Side-chain replacements in a nanobody designed against an actinomycete monooxygenase

The starting design is a nanobody of 119 residues, modelled against an antibiotic biosynthesis monooxygenase from Actinomycetes. Its CDR1, CDR2 and part of its framework rest on a helical stretch of the target, while CDR3 runs along a neighbouring strand.

Target sequence: MDSYVLVVADVSCDPKDVDAFGRVMREFAAACREEPGCLSYEIFRSEDVPERFVFLEKYVDSAAFAAHRACDHYRDIGLARLLPLITAHDVRMYDRPREVPPE

Starting design: QVQLVESGGGLVQAGGSLRLSCGASGTTSIFTLMGWYRQASGKQRELVASILSDGLANYADSVKGRFTISRDNAKNTVYLQMNSLKPEDTAVYYCKAQDLTRRTLDLYWGQGTQVTVSS

In silico complex, binder last:
Amino acid sequence: MDSYVLVVADVSCDPKDVDAFGRVMREFAAACREEPGCLSYEIFRSEDVPERFVFLEKYVDSAAFAAHRACDHYRDIGLARLLPLITAHDVRMYDRPREVPPE
Amino acid sequence: QVQLVESGGGLVQAGGSLRLSCGASGTTSIFTLMGWYRQASGKQRELVASILSDGLANYADSVKGRFTISRDNAKNTVYLQMNSLKPEDTAVYYCKAQDLTRRTLDLYWGQGTQVTVSS
């Protein structure tokens, strides 16, 4: 549980492209979830800004994340089909994030 | 300061051809993705074609088979060969470049070049 790579990708598209982005994004997520090293891949849409999405991704380790970036679907869907629709992104990666205990 | 400068636009008869070029200056980086977008008067800007640094290209359905995107990474330049032009291809064509080497997206647009296809 505590030994994983967490990726938080804050991604925006043009408002006119939200539906197309959603379709490609769901296809990409389905492919990512099939990676042996992908523990979870969840997408959240902002309630207030419909063209803004957060990708919450967990990989078993940094090698699994490197393998994710080397997958055919990363190039063919992520780079070739999603990136042209993206207007902004902020991607943060955390190796072995530490949970703050409850009191 | 990164700048993208388009050239090659103009007036052409239907059925004709044009080749657009877009050179990038102010950087030595090879962009992850370069592409061409167009905006016809009164319409929204739309993707025409895009190309990854390794040459993988993507096209809008309306231009498949007629347009070819290519890039020369050594010259930091992207091209759009437009064949069998139709009046509906009339638009301002914009070059875009995107780079994913940083935490945030580096995204640049050119100023646009007019393409007019007469019937």

Numbering is sequential along each chain and follows no antibody scheme. The binder's Leu33 covers the target's Leu83 and Pro84, its Asp54 forms a salt bridge with target Arg75, and its CDR3 backbone pairs with target His89 and Val91. All structures and effects described here are computed predictions that have not been verified by experiment. Each step modifies the best design so far.

The first step combines L33P and L105F. The binder's Leu33 lies on target Leu83 and Pro84, and its Leu105 along Ile86 to His89. With these replacements applied, predicted binding is greatly reduced. Pro33 keeps only Leu83, while Phe105 shifts toward Val91 and Met93 and loses the backbone pairing with His89. Either side chain may fit poorly, and neither is kept.

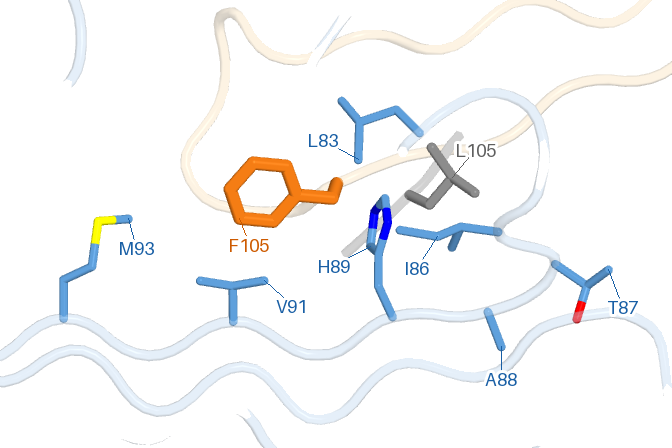
L105F near target Ile86, His89, Val91 and Met93, with the old side chain gray, the new one orange and target residues blue. Here and below, any dashes link polar atoms that lie close in one sampled model; the text follows the consensus of the predictions, so the two can differ.

Next come L56F and N58Y in CDR2, where Leu56 touches target Arg75 and Asn58 hydrogen-bonds to the backbone of Ala80. The model points to a probable loss in affinity. Phe56 spreads over Arg75, Asp76 and Ala80, and Tyr58 meets Arg81, but the added surface apparently fails to repay the lost hydrogen bond and the binder's Leu52 parting from Ala80.

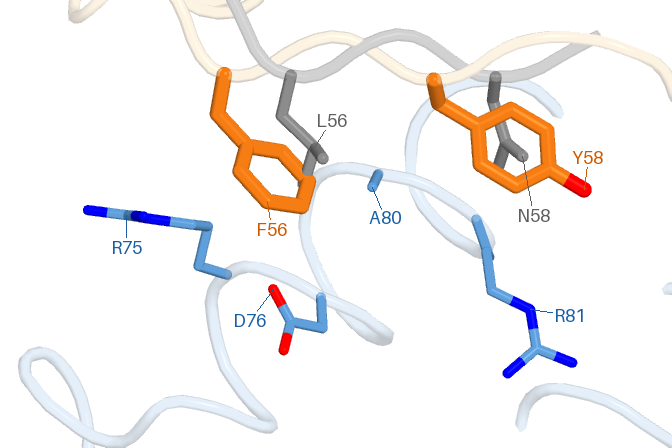
L56F and N58Y beside target Arg75, Asp76, Ala80 and Arg81.

D54R and L56F replace the two binder residues that engage target Arg75, one by charge and one by packing. For this pair, the design is predicted to bind far worse. The model cannot place the binder reliably, so its contacts are unknown, although turning a salt bridge into two facing positive charges is a plausible cause.

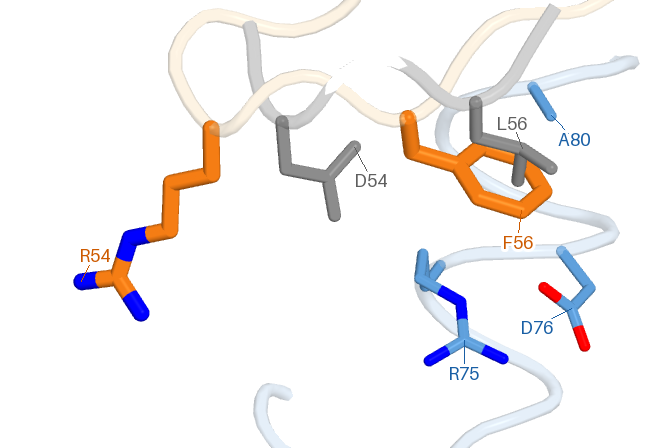
D54R and L56F beside target Arg75, Asp76 and Ala80.

D54L and L100R alter the same partner of target Arg75 and a CDR3 leucine lying against target Leu83 and His89. With both applied, expected binding falls sharply, and again no dependable arrangement emerges. Removing the salt bridge and putting a charge beside the nonpolar Leu83 could each contribute.

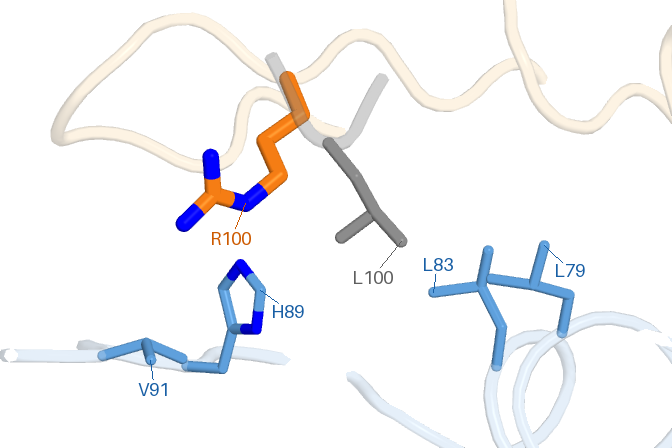
L100R laid onto the earlier design's pose, near target Leu79, Leu83, His89 and Val91.

Q98M and T104R both lie in CDR3. Gln98 touches target Leu83 and hydrogen-bonds to the backbones of Leu83 and Ile86, while Thr104 rests against Asp90. The prediction is a probable gain in affinity, and this becomes the best design so far. Met98 gives up the hydrogen bonds but stays on Leu83, and Arg104 adds a salt bridge to Asp90. The nonpolar contact, the charge pair or both may be responsible.

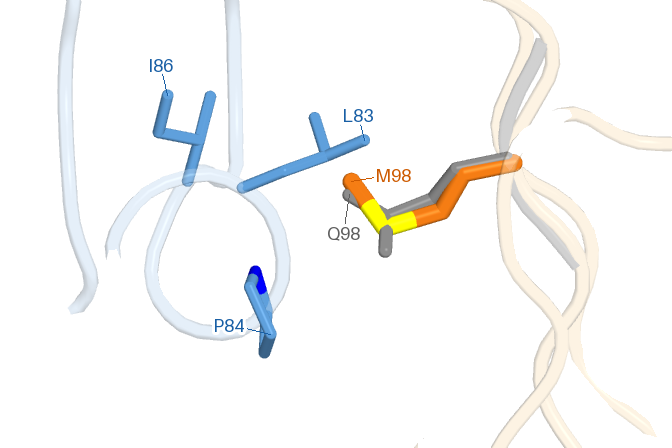
Q98M beside target Leu83, Pro84 and Ile86.

On this new background, R104M and L105F replace the arginine paired with target Asp90 and the leucine next to Ala88 and His89. The variant ends up binding worse in the model. Met104 only grazes His89, and Phe105 touches Ile86, Ala88 and His89 without the backbone pairing. Losing both polar links probably loosens the loop.

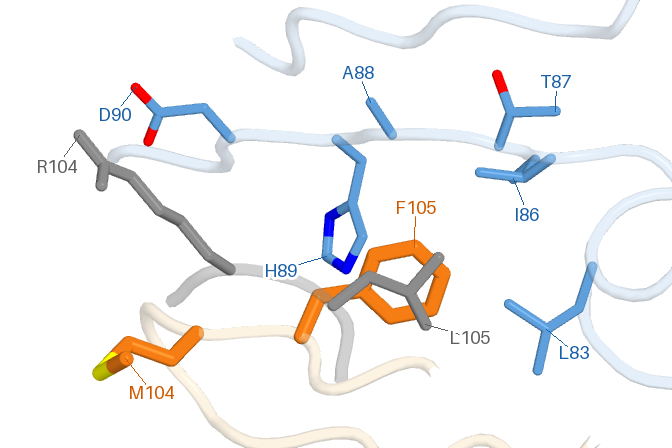
R104M and L105F near target Ile86, Ala88, His89 and Asp90.

S50T and L52K return to CDR2, where Ser50 touches target Pro84 and Leu52 covers Leu79 and Ala80. With these applied, predicted binding is greatly reduced, and the binder has no reliable placement. Lysine would bring a charge onto a nonpolar patch, a likely penalty, though the extra methyl group of threonine may also matter.

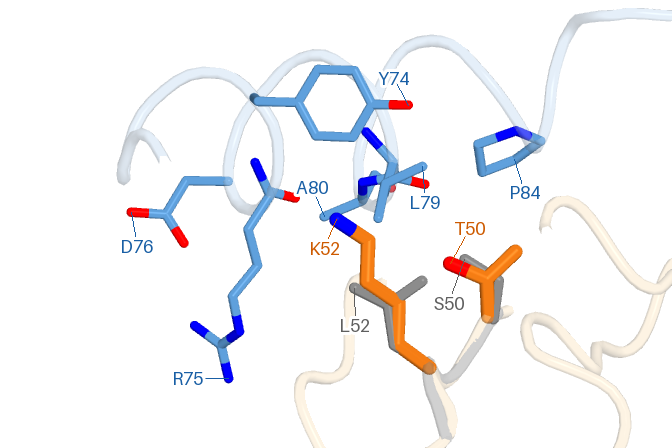
S50T and L52K laid onto the earlier design's pose, near target Leu79, Ala80 and Pro84.

The following step pairs L56R with R103N. The binder's Leu56 touches target Arg75 and Ala80, while its Arg103 forms a salt bridge with Asp90, pairs with the Val91 backbone and lies against Arg92. The computed result is a probable loss in affinity. Arg56 gains a salt bridge to Asp76 but sits near the positive Arg75, and Asn103 merely touches Val91. The binder's Arg104 and Leu105 also lose their polar links, suggesting a wider slip of CDR3.

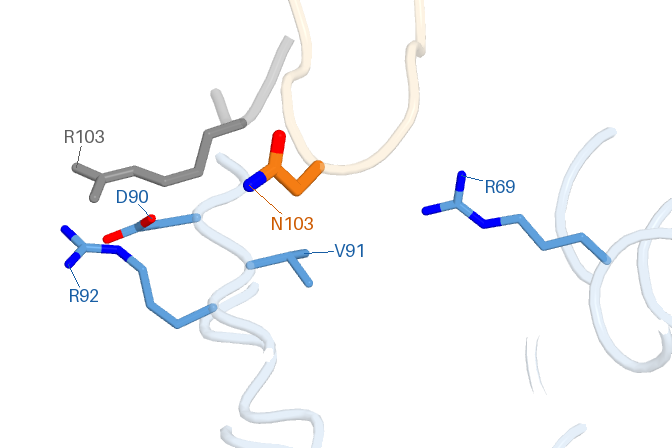
R103N near target Arg69, Asp90, Val91 and Arg92.

R102E and L107I change a binder arginine with no lasting target contact and a leucine beside target Thr87. This design is predicted to bind better, and both replacements are carried forward. Ile107 stays on Thr87, while Glu102 reaches Phe65, Arg69 and Met93 and hydrogen-bonds to Arg69 through its own backbone. An acidic residue may be more welcome near Arg69, enough to offset the binder's Arg103 losing its bonds to Asp90 and Val91.

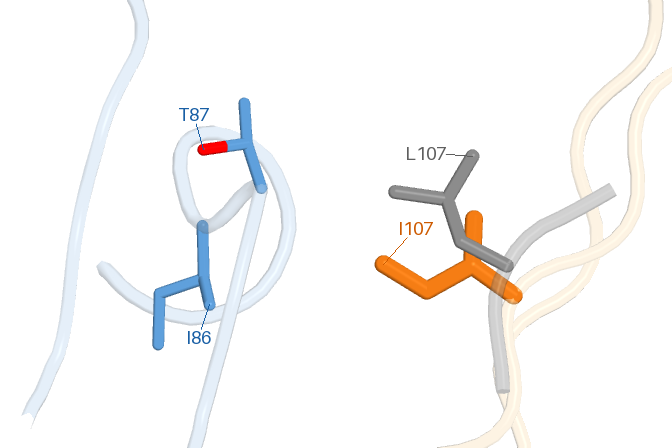
L107I beside target Ile86 and Thr87.

L33I and L105H replace two binder leucines that now share target Leu83, the first also touching Pro84 and the second His89. With the pair applied, expected binding is reduced. Ile33 retains both partners, whereas His105 hydrogen-bonds to His89 and leaves Leu83. The polar bond may be a poor exchange for nonpolar cover, although the branching of isoleucine could also carry a cost.

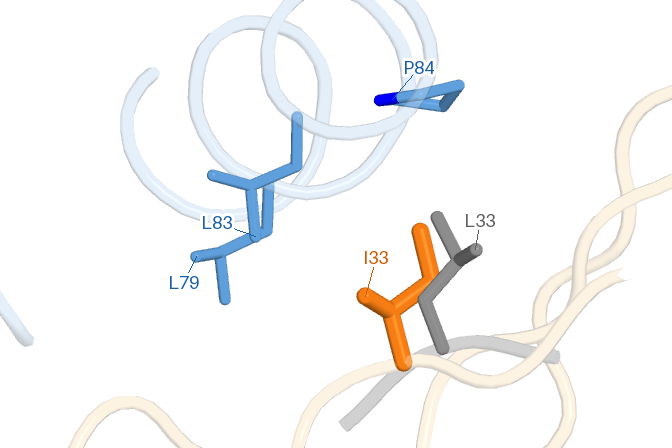
L33I beside target Leu79, Leu83 and Pro84.

L52W and L56Q act on the CDR2 leucines, which between them cover target Arg75, Asp76, Leu79 and Ala80. The model indicates a probable large loss in affinity and settles on no trustworthy complex. Tryptophan may be too bulky against the helix, and glutamine offers less nonpolar surface, but there are no contacts to confirm either idea.

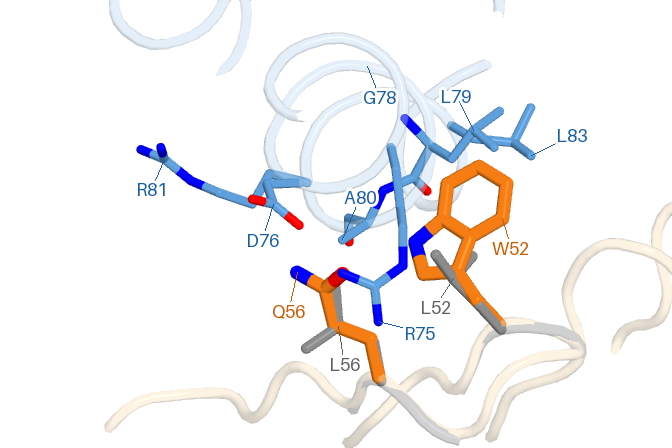
L52W and L56Q laid onto the earlier design's pose, near target Arg75, Asp76, Leu79 and Ala80.

R103L and I107T follow in CDR3. At this stage Arg103 touches only target Met93, and Ile107 touches Thr87. The variant ends up binding better in the prediction and becomes the best design so far. Leu103 nestles among Phe65, Val91 and Met93, while Thr107 makes no persistent contact. Elsewhere, the binder's Leu47 reaches Leu85 and its Lys96 regains a hydrogen bond to the Pro84 backbone. Leucine plausibly suits the hydrophobic cluster, though its effect is not isolated.

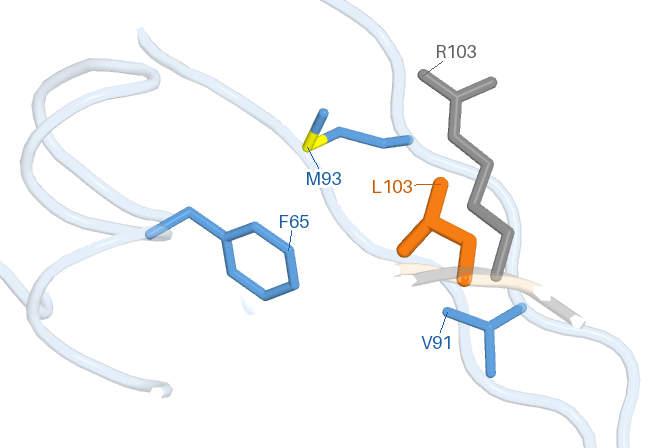
R103L beside target Phe65, Val91 and Met93.

T32Q and L33V change neighbours in CDR1, with Thr32 against target Leu79 and Leu33 over Leu83 and Pro84. With them applied, modelled binding is greatly reduced. Both new side chains only brush the helix, and the hydrogen bond from the binder's Lys96 disappears. Valine is probably too short to do the work of leucine, and glutamine supplies no substitute.

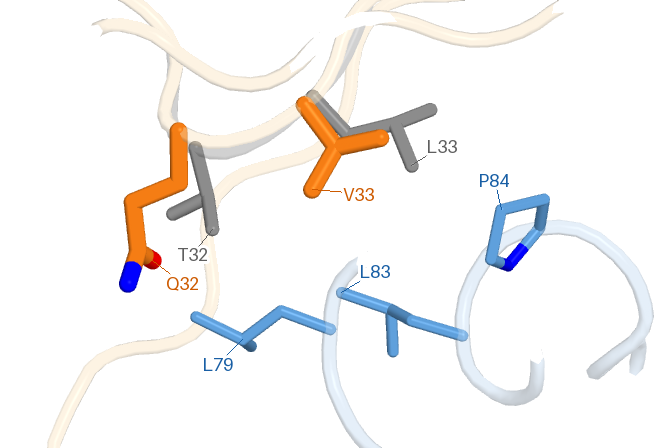
T32Q and L33V beside target Leu79, Leu83 and Pro84.

L33W and D54N replace that same binder leucine and the aspartate paired with target Arg75. The predicted effect is a probable large loss in affinity. Trp33 touches only Pro84, the neutral Asn54 scarcely meets Arg75, and the framework's Tyr37 and Arg45 lose their hydrogen bonds. The large ring may displace the framework, compounding the loss of the salt bridge.

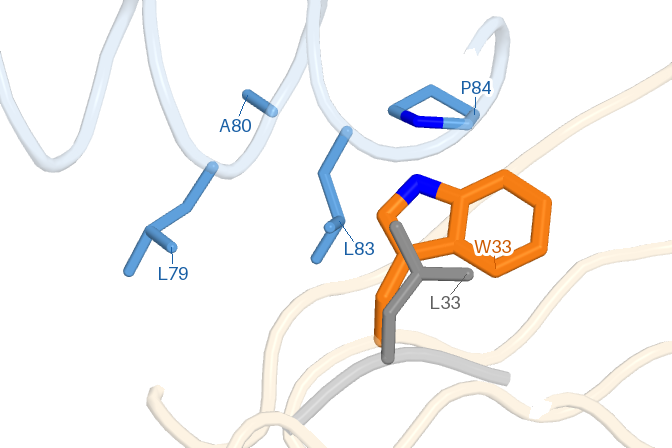
L33W near target Leu79, Ala80, Leu83 and Pro84.

L56F and L103F exchange two binder leucines for rings, one at target Arg75 and Ala80, the other at Phe65, Val91 and Met93. The design is expected to bind far worse. Phe56 keeps its partners, but Phe103 retains only Met93, and the binder's Asn58 loses its hydrogen bond to Ala80. Shape therefore seems to matter as well as hydrophobicity.

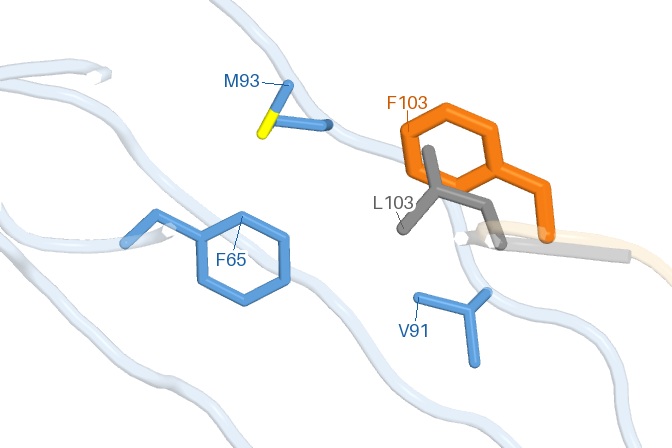
L103F beside target Phe65, Val91 and Met93.

N58Y and M98Y replace the binder asparagine bonded to target Ala80 and the methionine on Leu83. With both tyrosines in place, predicted binding is reduced. Tyr98 keeps Leu83 and adds packing and a hydrogen bond at Pro84, but Tyr58 finds no stable partner, and the framework's Arg45 and Leu47 lose contacts. These losses apparently outweigh the local gain.

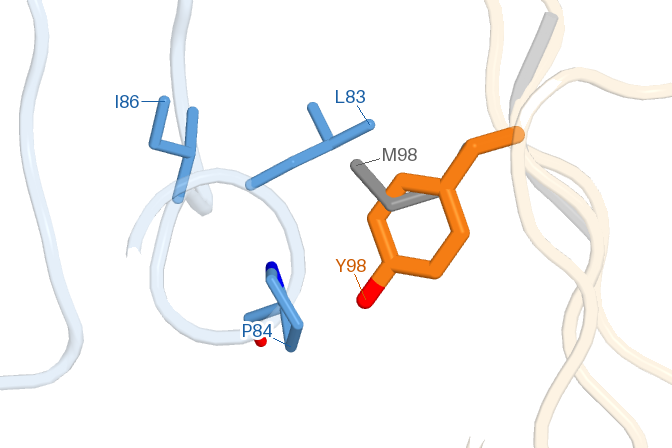
M98Y beside target Leu83, Pro84 and Ile86.

L33F and D54L again alter the binder's cover of target Leu83 and Pro84 and its salt bridge to Arg75. The variant ends up binding far worse in the model. Phe33 holds only Pro84, Leu54 has no consistent contact, and the binder's Leu47 and Ser50 come away from Pro84. As with tryptophan, the ring may crowd the interface while the charge pair is lost.

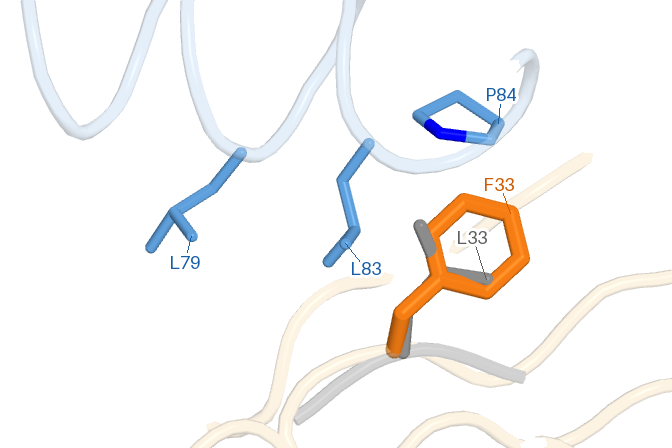
L33F beside target Leu79, Leu83 and Pro84.

The best design overall carries Q98M, R102E, R103L, T104R and L107T relative to the start, all in CDR3. It is predicted to bind far better than the starting design, and its interface is modelled with confidence.

Final design: QVQLVESGGGLVQAGGSLRLSCGASGTTSIFTLMGWYRQASGKQRELVASILSDGLANYADSVKGRFTISRDNAKNTVYLQMNSLKPEDTAVYYCKAMDLTELRLDTYWGQGTQVTVSS

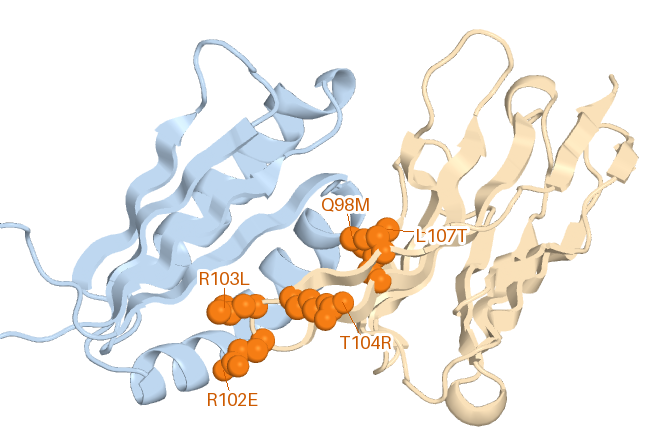
The whole final complex, with the target pale blue, the binder pale orange and the side chains that differ from the start as orange spheres.

The predictions favor a binder that covers the target's Leu79, Ala80, Leu83 and Pro84 with medium-sized nonpolar side chains: leucines at binder positions 33, 52, 56 and 105, and methionine at 98. A further leucine at 103 fits the target's Phe65, Val91 and Met93. Around these, they favor keeping the binder's Asp54 opposite target Arg75, along with the hydrogen bonds from its Asn58, Tyr37 and Lys96 to the target backbone. The binder's Glu102, Arg104 and Thr107 arrive in favorable steps but have no steady contacts in the final complex, so their roles are less certain.

The predictions disfavor aromatic rings in place of the interface leucines or Asn58, shorter or differently branched residues at 33, positive charges at 52, 54 or 56, and any removal of the acid at 54. Because every replacement is tested with a partner, these preferences are firmest where they recur, as they do for Leu33, Asp54, Leu56 and Leu105.